Scientist: The target is the IS66 Orf2 like protein from Succinivibrionaceae: MSILSSTGKILLVREPVCGRFGIHKLMAMISSGSIGVKWNGIDEISVITFNRKRSICKVLHIDQYGVDCTTRILNTGLFQVLFEEDALPIHLTRNELESLLGNGSFPTRKLDNVA

The starting minibinder is: DENENYMNIMRIFVRHMERYSEEGRKIAKRYRKILESGEVTEKDFKEFLKAFEEYGEKADAEEEQ

In silico complex, binder last:
Amino acid sequence: MSILSSTGKILLVREPVCGRFGIHKLMAMISSGSIGVKWNGIDEISVITFNRKRSICKVLHIDQYGVDCTTRILNTGLFQVLFEEDALPIHLTRNELESLLGNGSFPTRKLDNVA
Amino acid sequence: DENENYMNIMRIFVRHMERYSEEGRKIAKRYRKILESGEVTEKDFKEFLKAFEEYGEKADAEEEQ
């Protein structure tokens, strides 16, 4: 099952998250408010994080059937994401996620932050 | 409405712990009772998340060796 077929919110976290964090640590972090994610515990959600070097992308996905965490590393180059301390997560469209996961980037925009 | 979010999230995470391991099942018993009472306060939720995080760090370490 691909997260690209997901119908839920897709949120990009704006602070670096340790690339060694596992699925349970990420589950706790999205629920605590520490990374600015507001989740109602019902709707399908995908949360995208990057380590400080932007070499590792982790995607935590939770839906009504279960939870999964995937790790993505590009064959060449690094993810070109901008970190911003204390920024709310950016809501991505599916197309933006596809571009990020395939090309390492998506067009930067400021106004679609949602929690 | 935030209480509803707490209950929804706890319900999912408690079920996960119950299915994931015997240790998770033991820890989850107390929180399952809180869920069944129908009253999950912010303090209950924060205490639960700490327990879940501590449990998860051990579980993640065991699986990733």

Colleague: Every structure and binding outcome here is a computational prediction, not a measurement.

Scientist: In the first trial, binder I9 rests on target W39, while Y20 meets target H24 and A59 grazes it. Is the I9E, Y20F, A59P variant likely to gain or lose affinity?

Colleague: Likely to lose a great deal, with no reliable pose predicted. Charge against tryptophan or proline within a helix could be responsible.

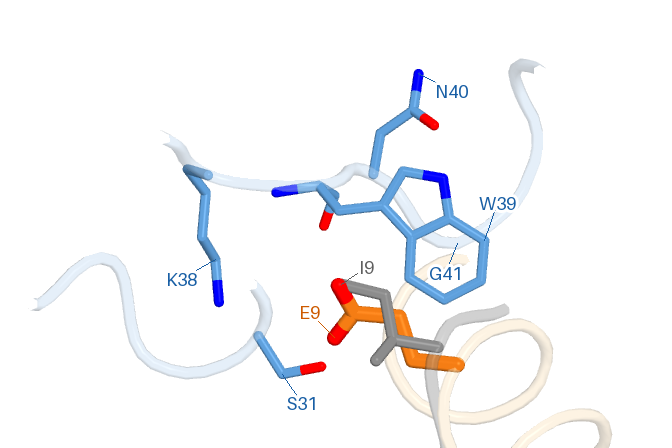
I9E near target W39, with the old side chain gray, the new one orange and target residues blue. Here and below, any dashes link polar atoms that lie close in one sampled model; some don't hold up in repeat predictions, and the text doesn't count them.

Scientist: Binder F13 touches target M27, S31 and W39, and E53 meets target A28 and forms a salt bridge with K25. Would F13E, Y20F and E53L make the binder stickier?

Colleague: No, likely far less sticky. No convincing complex emerges, perhaps because glutamate puts charge into a largely hydrophobic patch.

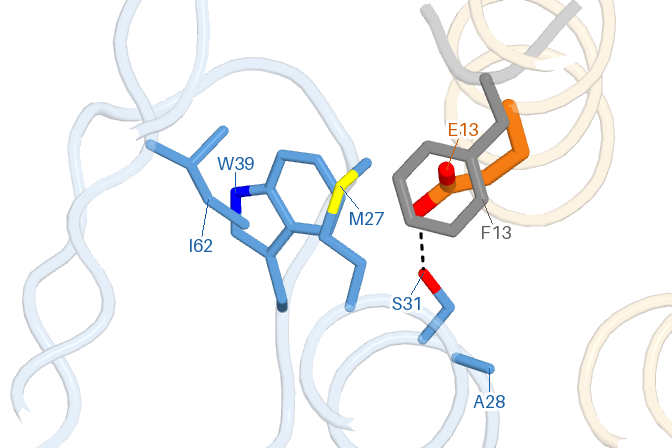
F13E near target M27, S31 and W39.

Scientist: Binder N8 hydrogen-bonds to the target's N40 backbone and touches its G41 and I42; F52 lies against target H24 and M27. Tighter or looser after N8Q, Y20F and F52Y?

Colleague: Much looser, by prediction, with no dependable pose. Y20F again comes with other substitutions, so its own effect is unknown.

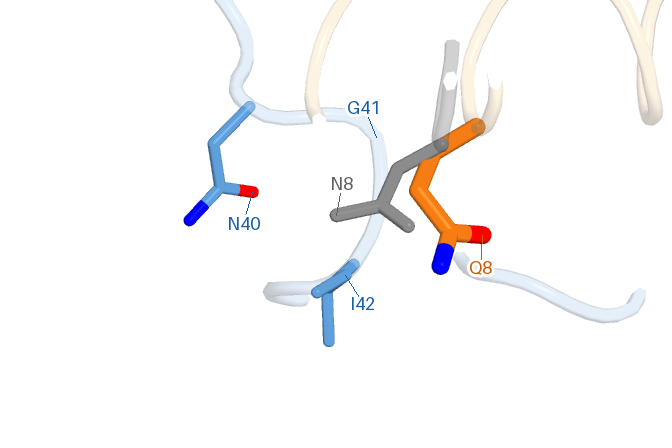
N8Q near target N40, G41 and I42.

Scientist: Binder G56 only brushes target H24. Should G56A gain or lose affinity?

Colleague: Likely neither. The added methyl meets target H24 and K25, but binder E53 loses its salt bridge, so the effects may cancel.

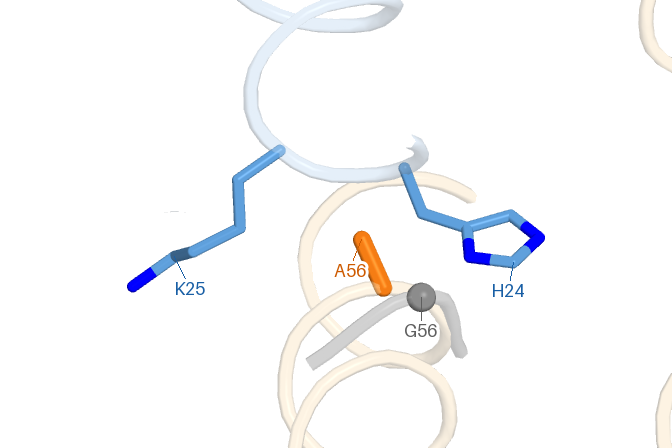
G56A near target H24 and K25.

Scientist: Would N8Y, I9M and A59Q, beside target N40, W39 and H24 respectively, make it stickier?

Colleague: No, likely less sticky. Binder M9 adds contact with target S31, but Y8 lacks the hydrogen bond to target N40. The cost can't be assigned to one substitution.

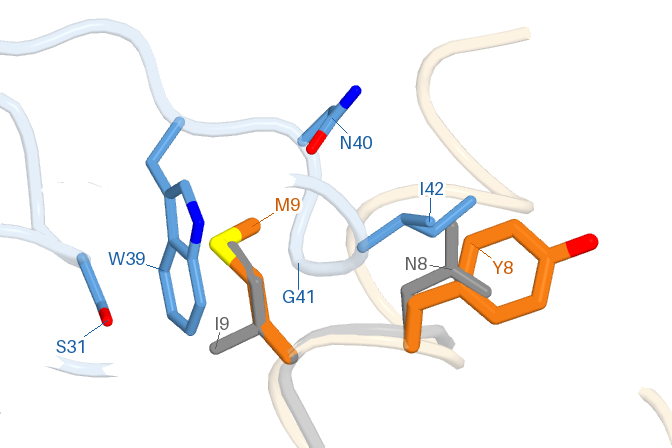
I9M and N8Y near target S31, W39 and N40.

Scientist: Binder D60 touches target G22 and hydrogen-bonds to the target's H24 side chain and H24 and K25 backbone. Tighter or looser after D60G?

Colleague: Looser, the prediction says. Glycine keeps none of those contacts. Aspartate probably caps the start of the target helix, where exposed backbone NH groups welcome a carboxylate.

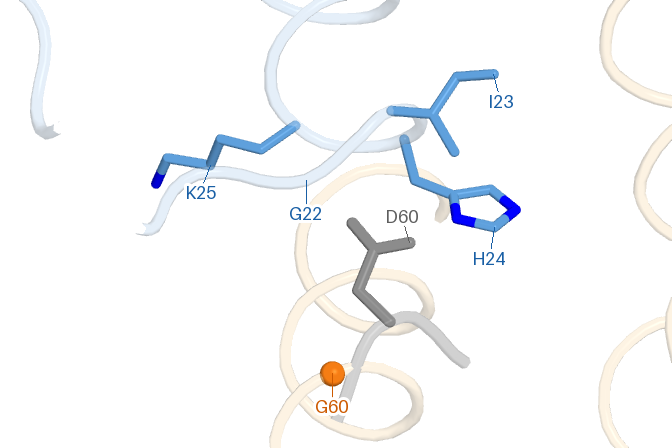
D60G near target G22, H24 and K25.

Scientist: Binder F52 covers target H24 and M27, E53 pairs with target K25, and Y55 skims target H24. Is affinity likely to rise or fall with F52H, E53D and Y55F?

Colleague: Likely to fall sharply, and the binder can't be placed reliably. Histidine may be too polar for that site, and aspartate too short for the salt bridge.

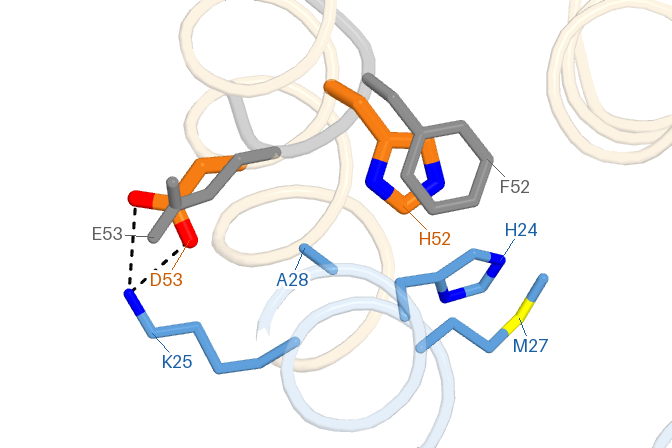
F52H and E53D near target H24, K25 and M27.

Scientist: Binder I12 sits on target W39 and G41. Would I12L make it stickier, together with N8H and E53Y, which replace the partners of target N40 and K25?

Colleague: No, likely unchanged. The N40 hydrogen bond and binder E53's salt bridge go, and L12 touches only target W39. New packing, including binder F52 against target A28, may compensate. The starting design remains the incumbent.

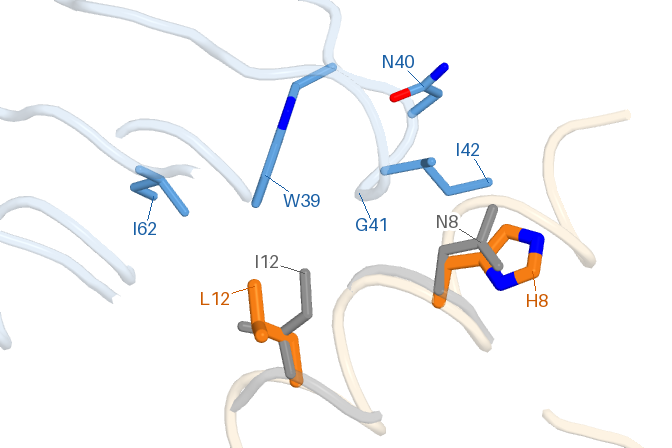
N8H and I12L near target W39, G41 and I42.

Scientist: Binder L49, in the third helix, leans on target S31 and S32. Tighter or looser after L49Q?

Colleague: Much tighter, by prediction, and this becomes the incumbent. Binder Q49 hydrogen-bonds to the target's S31 backbone, while F52 and A59 gain packing against target A28 and H24 respectively. The amide probably satisfies a backbone group that leucine cannot.

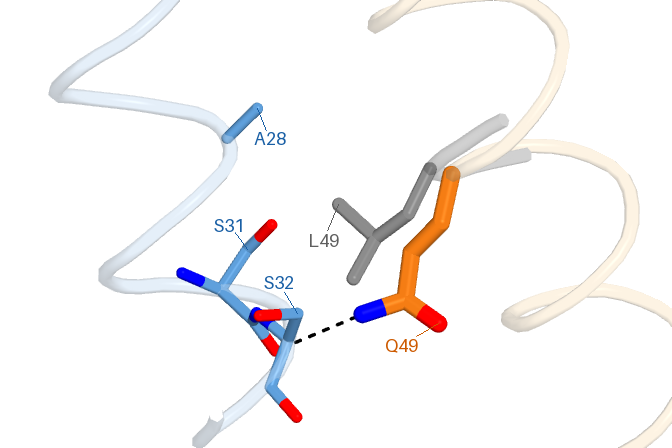
L49Q near target A28, S31 and S32.

Scientist: Binder F13 now touches target M27 and S31, Q49 holds that backbone bond, and F52 spans target H24, M27 and A28. Would F13L, Q49R and F52L gain or lose affinity?

Colleague: Likely lose heavily, with no trustworthy pose. Leucines may underfill the aromatic sites, and arginine may not reproduce glutamine's bond.

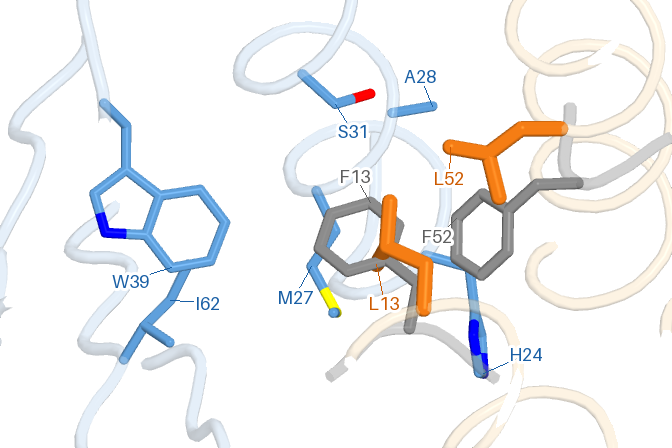
F13L and F52L near target H24, M27 and S31.

Scientist: In the binder's first helix, N5 touches target N40, I12 target W39 and G41, and F13 target M27 and S31. Tighter or looser after N5Q, I12V and F13Y?

Colleague: Predicted tighter, so all three join Q49 in the incumbent. Binder Y13 keeps the ring's contacts, reaches target W39 and hydrogen-bonds to the target's M27 backbone. Binder V12 retains target W39, Q5 hardly engages, and N8 loses its hydrogen bond. The new hydroxyl plausibly drives the gain, but this trial doesn't isolate it.

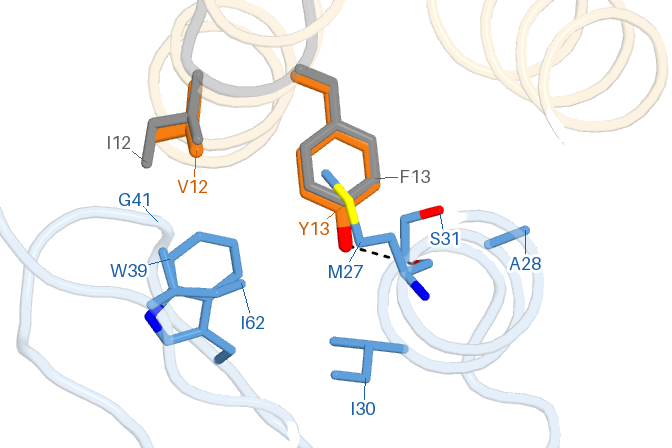
F13Y and I12V near target M27, S31 and W39.

Scientist: Binder I9 contacts target W39, E53 bridges to target K25, and A59 rests on target H24. Are I9V, E53H and A59M likely to make it stickier?

Colleague: No, likely less sticky. Each keeps its partner, but the salt bridge becomes a hydrogen bond. That might contribute, although earlier variants lose the bridge without a net cost, so the contacts don't fully explain this.

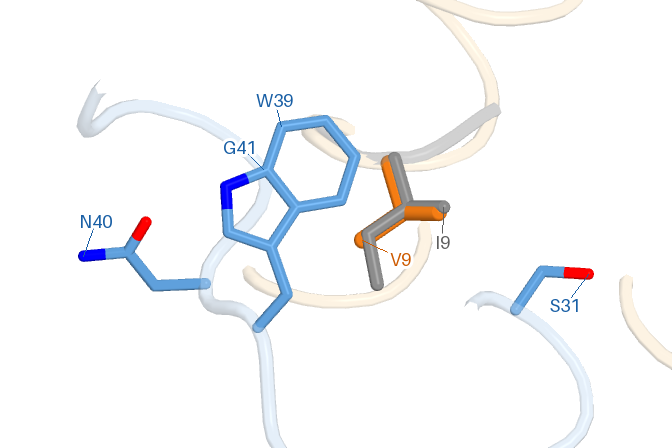
I9V near target S31 and W39.

Scientist: Binder H16 hydrogen-bonds to target H24 and touches target M27, both also contacted by F52; N8 lies on target G41 and I42. Is the N8F, H16I, F52V variant likely to gain or lose affinity?

Colleague: Likely to lose a lot, and no credible pose remains. Isoleucine can't make histidine's bond and valine is much smaller than phenylalanine, which could undo the fit around target H24.

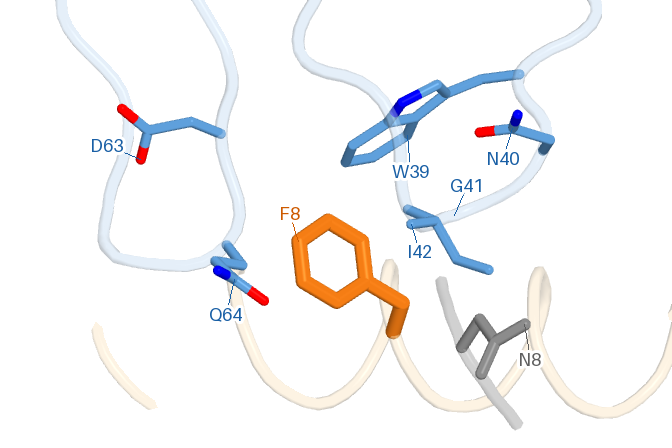
N8F near target N40, G41 and I42.

Scientist: Binder Q5 grazes target W39 and N40, Q49 bonds to target S31, and G56 brushes target H24. Stickier with Q5T, Q49Y and G56Q?

Colleague: No, likely far less sticky, with the binder's placement uncertain. Losing the Q49 amide is a plausible cause, and glutamine may crowd position 56, where alanine fits.

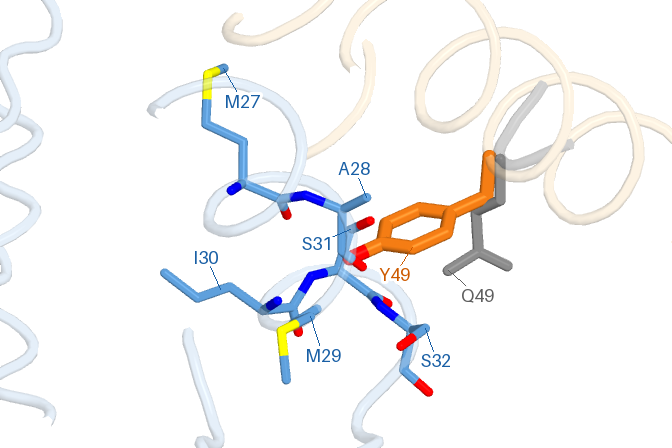
Q49Y laid onto the earlier design's pose, near target A28, S31 and S32.

Scientist: Binder F52 still sits against target H24, M27 and A28. Tighter or looser after F52Y alone?

Colleague: Far looser, by prediction. The ring keeps the same partners, binder I9 loses target W39, and D60 gains a bond to the target's G22 backbone, so the contacts hardly explain so large a drop. Perhaps the hydroxyl is buried without a partner, unlike that of binder Y13.

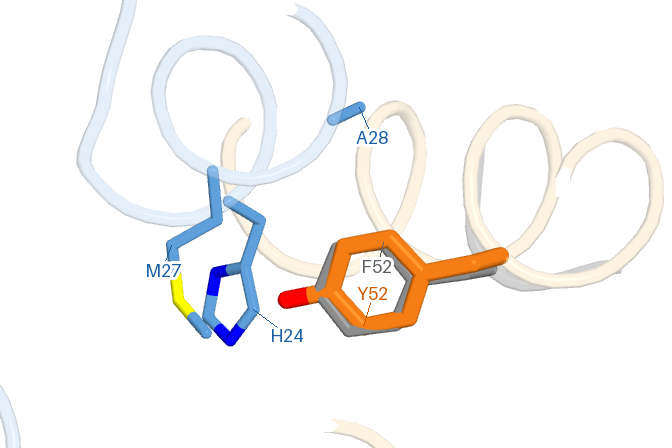
F52Y near target H24, M27 and A28.

Scientist: Binder E63 makes no lasting contact with the target. Should E63R gain or lose affinity?

Colleague: Likely neither; affinity probably holds, and the incumbent stays. Arginine finds no steady partner either, which is presumably why reversing the charge matters little.

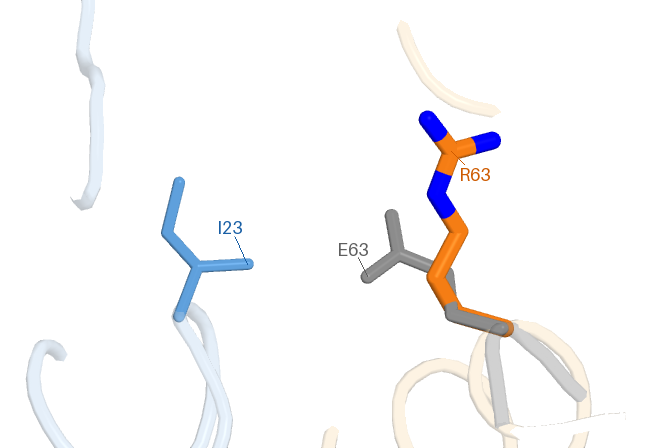
E63R near target I23.

Scientist: Which design comes out best overall?

Colleague: The one carrying N5Q, I12V, F13Y and L49Q, which has a confidently modelled interface and is predicted to bind far better than the start: DENEQYMNIMRVYVRHMERYSEEGRKIAKRYRKILESGEVTEKDFKEFQKAFEEYGEKADAEEEQ

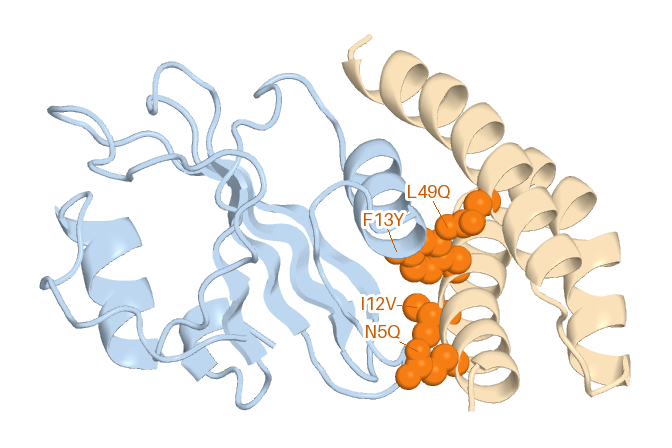
The final complex, with the target pale blue, the binder pale orange and side chains that differ from the start as orange spheres.

Scientist: So what does this target want from a binder?

Colleague: The predictions favor hydrophobic packing combined with hydrogen bonds to the target's backbone. Single substitutions give the clearest support for glutamine at binder position 49, bonding to target S31; phenylalanine at 52, against target H24, M27 and A28; and aspartate at 60, bonding to target H24 and K25.

With less direct evidence, they favor tyrosine at binder position 13 for the target's M27 backbone, aliphatic side chains at 9 and 12 on target W39, and histidine at 16 beside target H24. Binder E53 pairs with target K25, but seems replaceable in some combinations.

They argue against tyrosine at 52 and glycine at 60. Charge at 9 or 13, smaller side chains at 52, bulk at 56 and proline at 59 also look risky, though each appears only alongside other substitutions.